Tuning a minibinder against a bacterial DUF3237 protein

The target is a bacterial protein containing a DUF3237 domain, and the sequence used here may be just one domain of it.

Target sequence: MVLGEYQITAGPLEMTIAGNTIFPDPETTGVGTIYAGPLNDFMVTMVPPIPDWRLVETDRMQPDWYWDAAPSGSNGPGFFISSNDLEIVTACTIREMPRFIGSFQTQAQDGTPLDHTIRLVMAWRGSLIGSWRFTAQTPNGAISGLRYVIFERTTP

The binder is a 71-residue miniprotein that starts as: MKIIKDKPVHFINKDGEKKIYLVDGIISRDEKGRKKIKILSLKPEEGEPNEEEIEIIRLMLGIAVQLFPEP

Structure prediction before any mutation:
């Protein structure tokens, strides 16, 4: 069951623009809630001012999107969790894992829109693991960001 | 309001050079509840500052401060 309260771990943030990479934010934790949505979907409450966003279960026959949960092999403080690592730990194939996607928009401090995508797989009962990506368009070029996320349910 | 002192920010330039910048700043919220960062100091841990890199880091920090799950 995916509904409940969660401790959310967000990994080190990797951001890029014009070939430059920074890691402006270390691993952090927070709390969130996944609750029933109005259309057999889910809604997620995370940290204000992020509005509640829709989480939808997706087709498990899309094998390559879970590979997108791993950051590029940067030498910064980030790391990734591969599909192979998940299959070893869970003793399951990645295709047997329920998977979900959510999208939402926020604004940077200067008002620039940020388009977010969060992709999750249920690796264990009460555990959703995946990636949090965003993009922004600026006069200096396209900015992208990536951090891994782990949702661990704290309610029975 | 949160005060940041000597916060390390890892930076890799487009030539693959790795640097650490140290950030002093203040995180606050505006009237709409959006987080803002006021940077008081931004300088490399070693070597000479690079103005172009500093501008990139300022921009990225203004974006990054919004994305953080908090209790």
């Amino acid at each position: 069951m995916v509904l409940g309260e969660y401790q959310i771990t967000a990994g080190p943030l990797e951001m890029t623009i014009a070939g430059n990479t920074i890691f402006p934010d270390p691993e952090t934790t927070g709390v969130g809630t996944i609750y029933a949505g109005p259309l057999n979907d889910f809604m997620v409450t995370m940290v204000p001012p992020i509005p509640d966003w829709r989480l939808v279960e997706t087709d498990r026959m899309q094998p390559d999107w879970y590979w997108d949960a791993a950051p590029s092999g940067s030498n910064g403080p980030g790391f990734f969790i591969s599909s192979n690592d998940l299959e070893i730990v869970t003793a399951c194939t990645i295709r047997e894992m329920p998977r979900f996607i959510g999208s939402f928009q926020t604004q940077a401090q200067d008002g620039t829109p940020l388009d977010h995508t969060i992709r999750l797989v249920m690796a264990w009962r009460g555990s959703l693991i995946g990636s949090w990506r965003f993009t922004a368009q600026t006069p200096n070029g396209a900015i992208s960001g990536l951090r891994y996320v782990i949702f661990e349910r704290t309610t029975p | 309001m949160k005060i940041i002192k000597d916060k390390p920010v890892h930076f890799i330039n487009k030539d693959g050079e790795k640097k650490i910048y140290l950030v002093d700043g203040i995180i606050s919220r505006d009237e709409k509840g959006r987080k803002k960062i006021k940077i008081l100091s931004l300088k490399p841990e070693e070597g000479e500052p690079n103005e172009e890199e500093i501008e990139i880091i300022r921009l990225m920090l203004g974006i990054a401060v919004q994305l953080f799950p908090e209790p």

The site is built mostly from beta strands and nearby loops. The binder's second strand pairs with the target's T21 and F23, while its helix lies across a largely hydrophobic surface that includes the target's M15, I22, L114, W132 and F134. Every structure and binding outcome here is computed, not measured. Mutations are always in the binder, and each design is compared with the parent, the best design so far.

1. M60F changes a helix methionine that rests against the target's M15, T16, I17 and I22. Is it expected to enhance or reduce affinity? It is expected to reduce it sharply. No reliable bound structure emerges, so there are no new contacts to inspect. A plausible reason is that methionine can bend to fit among these residues and a rigid ring cannot.

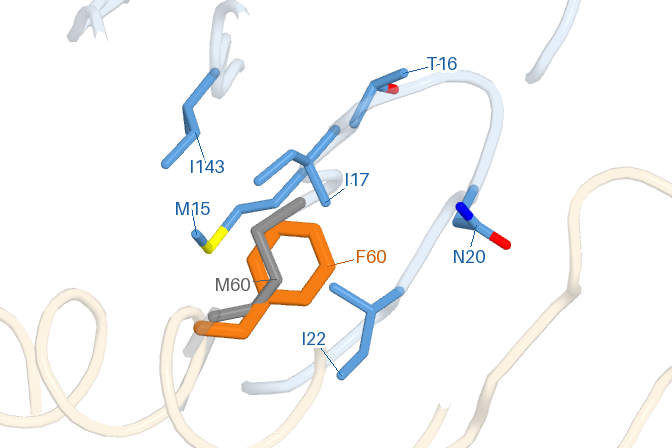
M60F beside the target's M15, T16, I17, I22 and I143, with the old side chain in gray, the new one in orange and target residues in blue. Dashes in these pictures mark polar contacts in a single prediction; some don't hold up in repeat predictions, and the text doesn't count them.

2. G62H adds a side chain to a helix glycine that only grazes the target's A108 and Q109. How would it change the predicted interaction? It likely wouldn't. The histidine leans on Q109, and the binder's A64 now meets the target's M15, but these additions seem to be worth little. The parent stays.

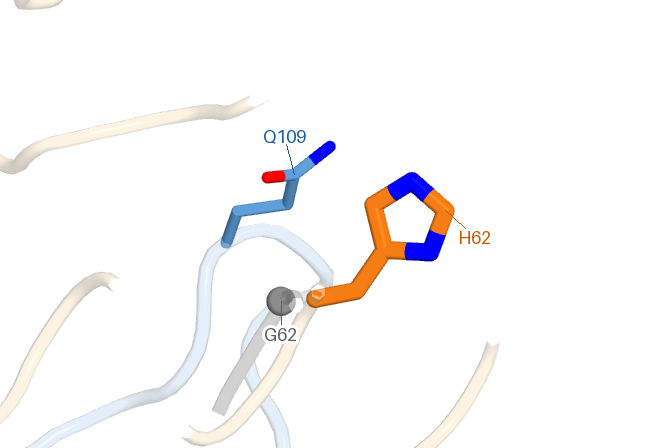
G62H next to the target's Q109.

3. G62P replaces the same glycine, at the fringe of the target's A108 and Q109, with proline. Does it weaken predicted binding? No, it strengthens it, and this design becomes the parent. The proline touches Q109, while the binder's A64 reaches the target's M15 and its Q66 reaches L114. Histidine made much the same contacts without benefit, so the gain may come from how proline constrains the backbone. Proline usually disrupts helices, which makes this a lesson to apply with care.

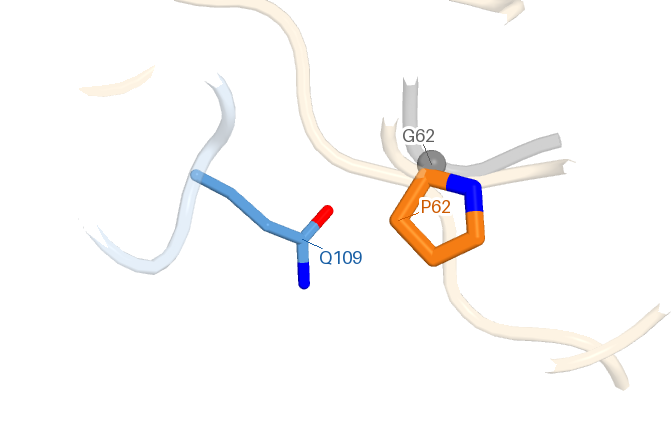
G62P next to the target's Q109.

4. K7Y alters a strand lysine that forms a salt bridge with the target's D25 and a hydrogen bond to the backbone of P24. Would it make the modelled binder worse or better? Neither. Tyrosine gives up the salt bridge, keeps the hydrogen bond and lies against the target's P24 and P26. Elsewhere, the binder loses contacts with Q109 and L114. Aromatic rings sit well on prolines, which may offset the losses. K7 stays.

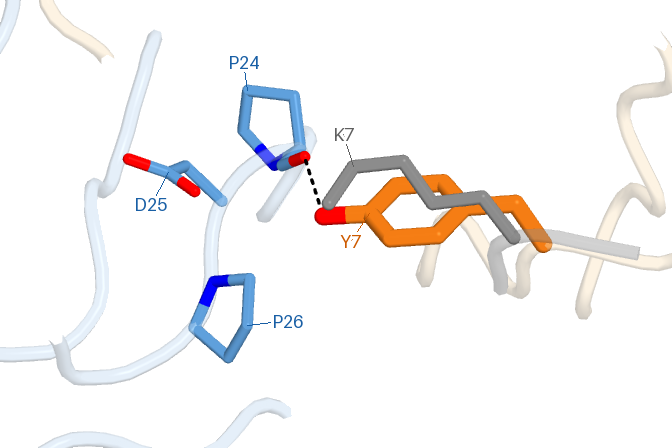
K7Y with the target's P24, D25 and P26.

5. H10L changes a strand residue that pairs backbone to backbone with the target's F23 and touches both F23 and P77. Is it expected to raise or lower affinity? It is expected to raise it, so L10 joins P62 in the parent. Leucine keeps the pairing and the F23 contact but no longer reaches P77, and the binder's K7 loses its hydrogen bond to P24. The contacts alone don't explain the gain, though a nonpolar side chain may simply be a better neighbor for F23.

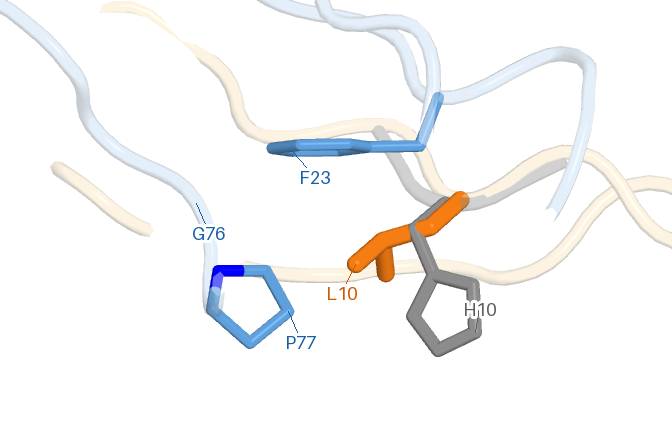
H10L with the target's F23, G76 and P77.

6. L61M swaps a helix leucine that, in the current parent, only brushes the target's P24. What would it do to the computed interaction? Probably nothing. Methionine makes the same glancing contact, suggesting that this position is too peripheral for a similar hydrophobic side chain to matter. L61 stays.

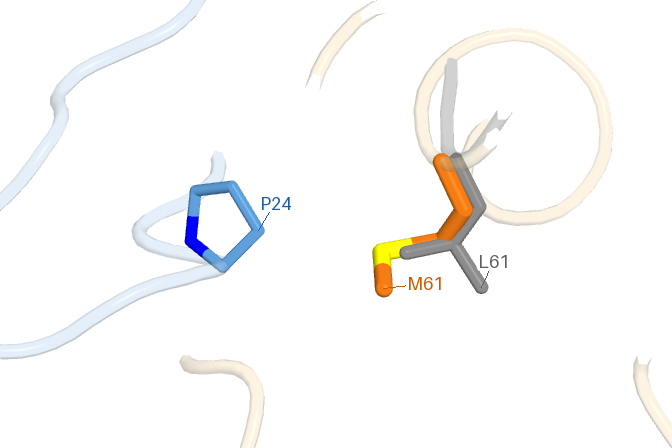
L61M near the target's P24.

7. I12Y puts a ring on a strand position whose backbone hydrogen-bonds to that of the target's T21. Does it weaken binding in the prediction? Yes, it does, and I12 is kept. Tyrosine preserves the pairing, reaches the target's F23, N75 and G76, and hydrogen-bonds to the N75 backbone. The binder's K7 regains its bond to P24, while its F68 loses touch with that residue. The added contacts offer no clear account of the drop, but beta-branched isoleucine may support the strand better.

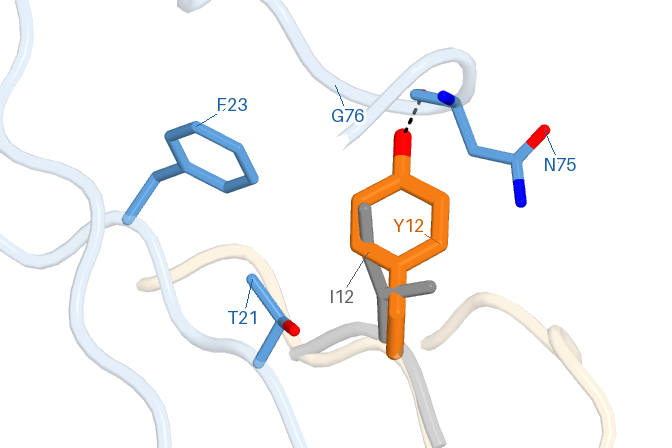
I12Y with the target's T21, F23, N75 and G76.

8. M60F returns, now in the parent carrying G62P/H10L, where the methionine touches the target's I143 as well as M15, T16, I17 and I22. Would it make for a worse or better predicted binder here? Much worse. Again the binder cannot be placed on the target with confidence. The same result in a different background suggests that the problem lies in the local fit, and M60 stays.

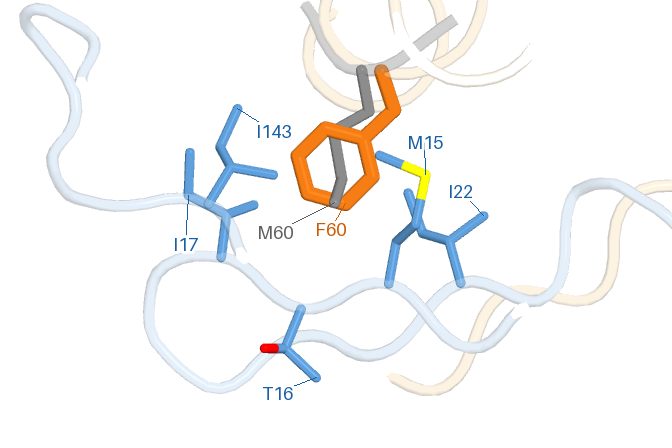
M60F among the target's M15, T16, I17, I22 and I143.

9. K7N shortens and neutralizes the lysine, whose contact in this parent is the salt bridge to the target's D25. Is it expected to enhance or reduce affinity? It is expected to reduce it, so the parent stands. Asparagine makes only faint contact with the target's P24. Tyrosine also gave up the charge but found the nearby prolines, so the likely trouble is losing the salt bridge with nothing to replace it.

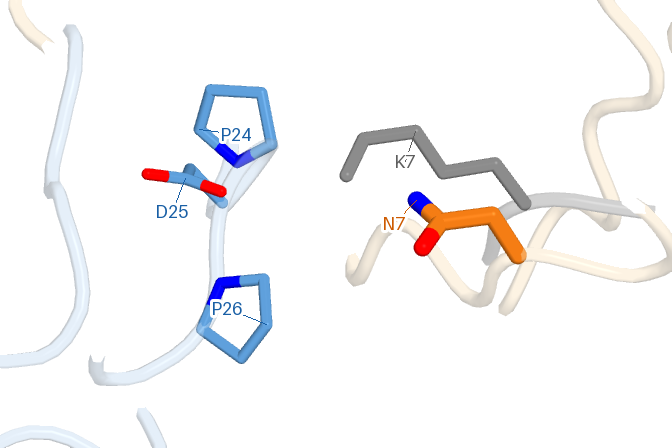
K7N with the target's P24, D25 and P26.

10. A64V enlarges a helix alanine that sits against the target's M15 and P24. How would it change the modelled interaction? It would weaken it greatly, leaving no trustworthy complex to examine. Valine adds just two methyl groups, but they branch close to the backbone, and there is probably no room for them where the helix meets the target. Valine is also a poorer helix former. A64 stays.

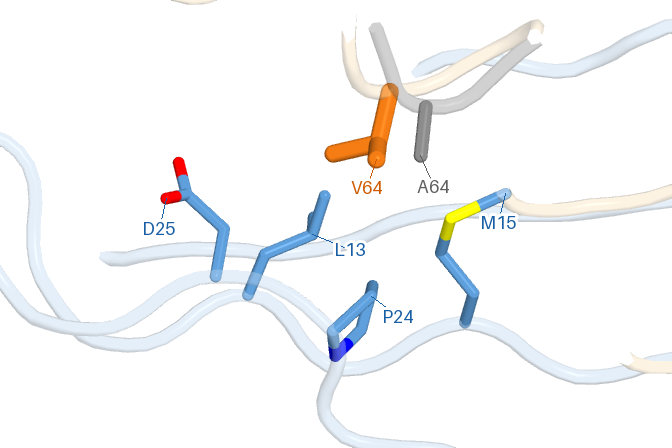
A64V with the target's L13, M15, P24 and D25.

11. V9Y replaces a strand valine lying on the target's I22 and P24. Does it weaken predicted binding? No, binding looks unaffected, and V9 is kept. Tyrosine covers the same residues. Around it, the binder gains contacts with the target's N20, I22 and A10, but loses the D25 salt bridge and some helix contacts with M15 and I143. The position seems to have room for a ring, with the gains and losses roughly cancelling.

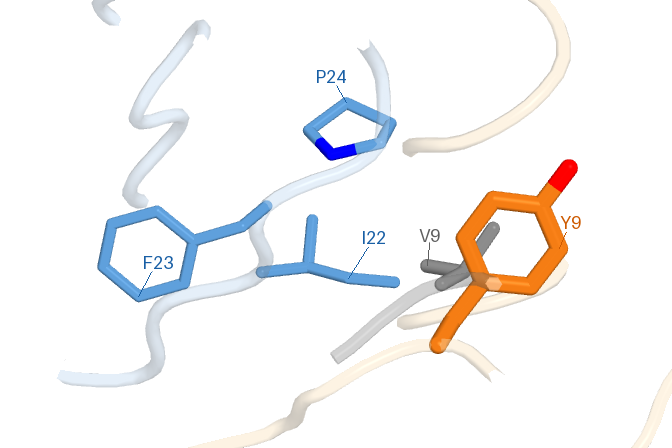
V9Y with the target's I22, F23 and P24.

12. L67F changes the leucine at the end of the helix, which nestles among the target's L13, H116, W132 and F134 and hydrogen-bonds through its backbone to R147. Would the predicted binder be worse or better for it? Worse, so the parent is unchanged. Phenylalanine keeps those neighbors and also presses against the target's R133 and R147, but the hydrogen bond disappears, as does the contact between the binder's F68 and the target's P24. The larger ring may nudge the helix end out of position.

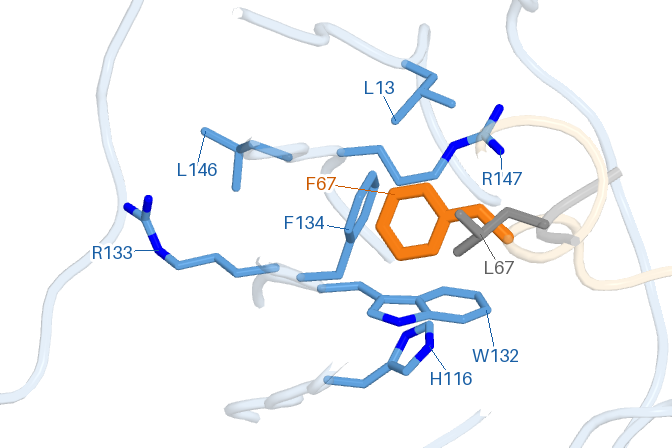
L67F with the target's L13, H116, W132, R133, F134 and R147.

13. P62H exchanges the proline resting on the target's Q109 for histidine. Is it expected to raise or lower affinity? It is expected to lower it, and P62 stays. Histidine still touches Q109, but the binder's M60 loses the target's I143, and its K7 trades the D25 salt bridge for a hydrogen bond to P24. Since histidine earlier did no better than glycine, this supports the idea that proline's shape matters more than the Q109 contact.

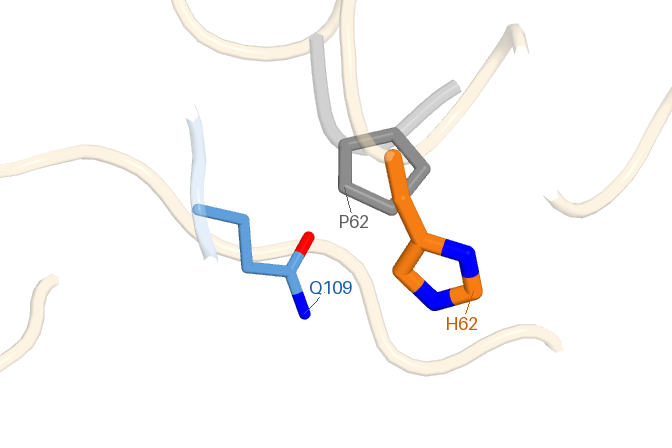
P62H next to the target's Q109.

14. I56L swaps a helix isoleucine that touches the target's N20 for its isomer. How would the computed interaction change? It likely wouldn't. Leucine reaches the target's I17 as well as N20, and the binder gains hydrogen bonds to P24 and N20. Further along, the helix loses contacts with the target's T16, M15 and L13. It looks like an even trade, and I56 stays.

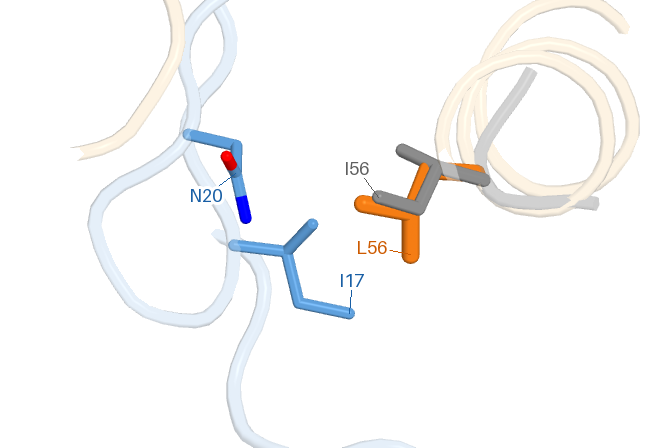
I56L with the target's I17 and N20.

15. M60W puts tryptophan in place of the methionine surrounded by the target's M15, T16, I17, I22 and I143. Does it weaken predicted binding? Yes, severely, and the parent is kept. As with phenylalanine, no convincing bound arrangement is found. Both results point to a space that accepts a slim, flexible chain but not an aromatic ring.

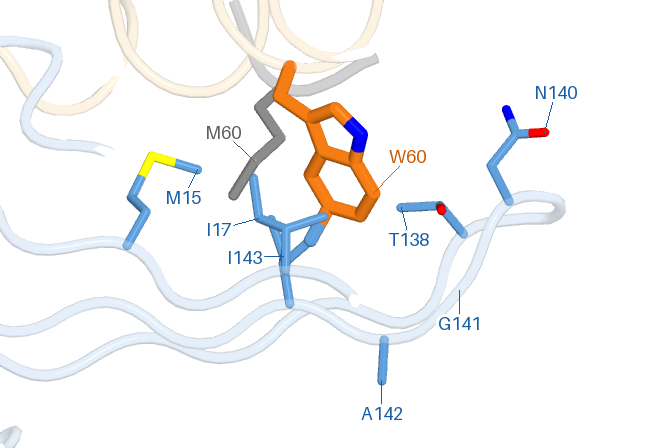
M60W with the target's M15, I17, T138, N140 and I143.

16. L67V shrinks the leucine that contacts the target's L13, H116, W132 and F134 and whose backbone bonds to R147. Would it make the modelled binder worse or better? Better, and it becomes the parent. Valine gives up H116 but keeps the other neighbors and the hydrogen bond. The binder's R34 gains a hydrogen bond to the target's Q109 backbone, while its L59 loses I143. With phenylalanine worse and valine better than leucine, a smaller side chain probably lets the helix end settle more comfortably.

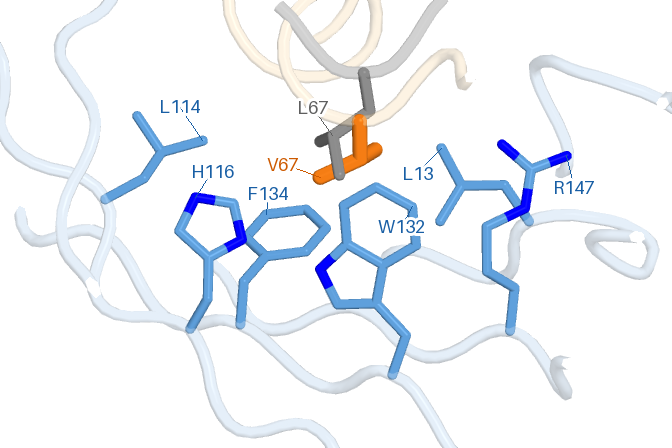
L67V with the target's L13, L114, H116, W132, F134 and R147.

The best design carries H10L/G62P/L67V. It has a confidently modelled interface and is predicted to bind far better than the starting design.

Its sequence is: MKIIKDKPVLFINKDGEKKIYLVDGIISRDEKGRKKIKILSLKPEEGEPNEEEIEIIRLMLPIAVQVFPEP

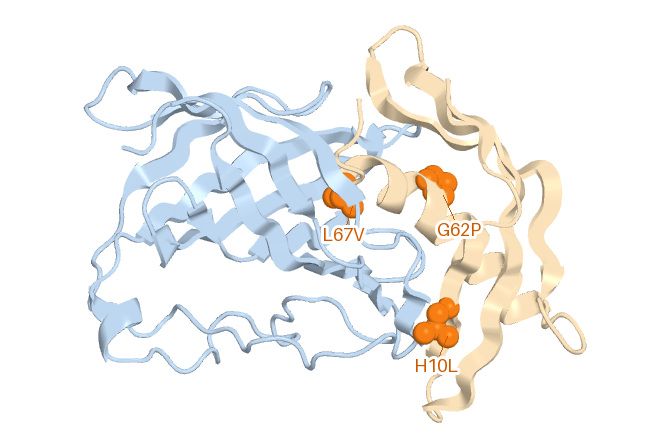
The final complex, with the target in pale blue, the binder in pale orange and the side chains that differ from the start as orange spheres.

So what does this target want from a binder? Along the strand, the predictions favor backbone pairing from binder positions 10 and 12 to the target's F23 and T21, with leucine over histidine at 10 and isoleucine over tyrosine at 12. Position 7 does best with a side chain long enough to engage the target, either lysine reaching D25 or tyrosine lying on P24 and P26. Positions 9, 56 and 61 tolerate the swaps tried, without gaining from them.

On the helix, the predictions favor a close hydrophobic fit: flexible methionine at 60 against the target's M15, I17 and I22, small alanine at 64 against M15 and P24, and compact valine at 67 against L13, W132 and F134, with its backbone bonded to R147. Proline is preferred at 62, beside the target's Q109. They argue against aromatic rings at 60 and 67, added bulk at 64 and a short, neutral residue like asparagine at 7. Touching more of this target is not enough to improve predicted binding, and how well a side chain fits appears to matter more.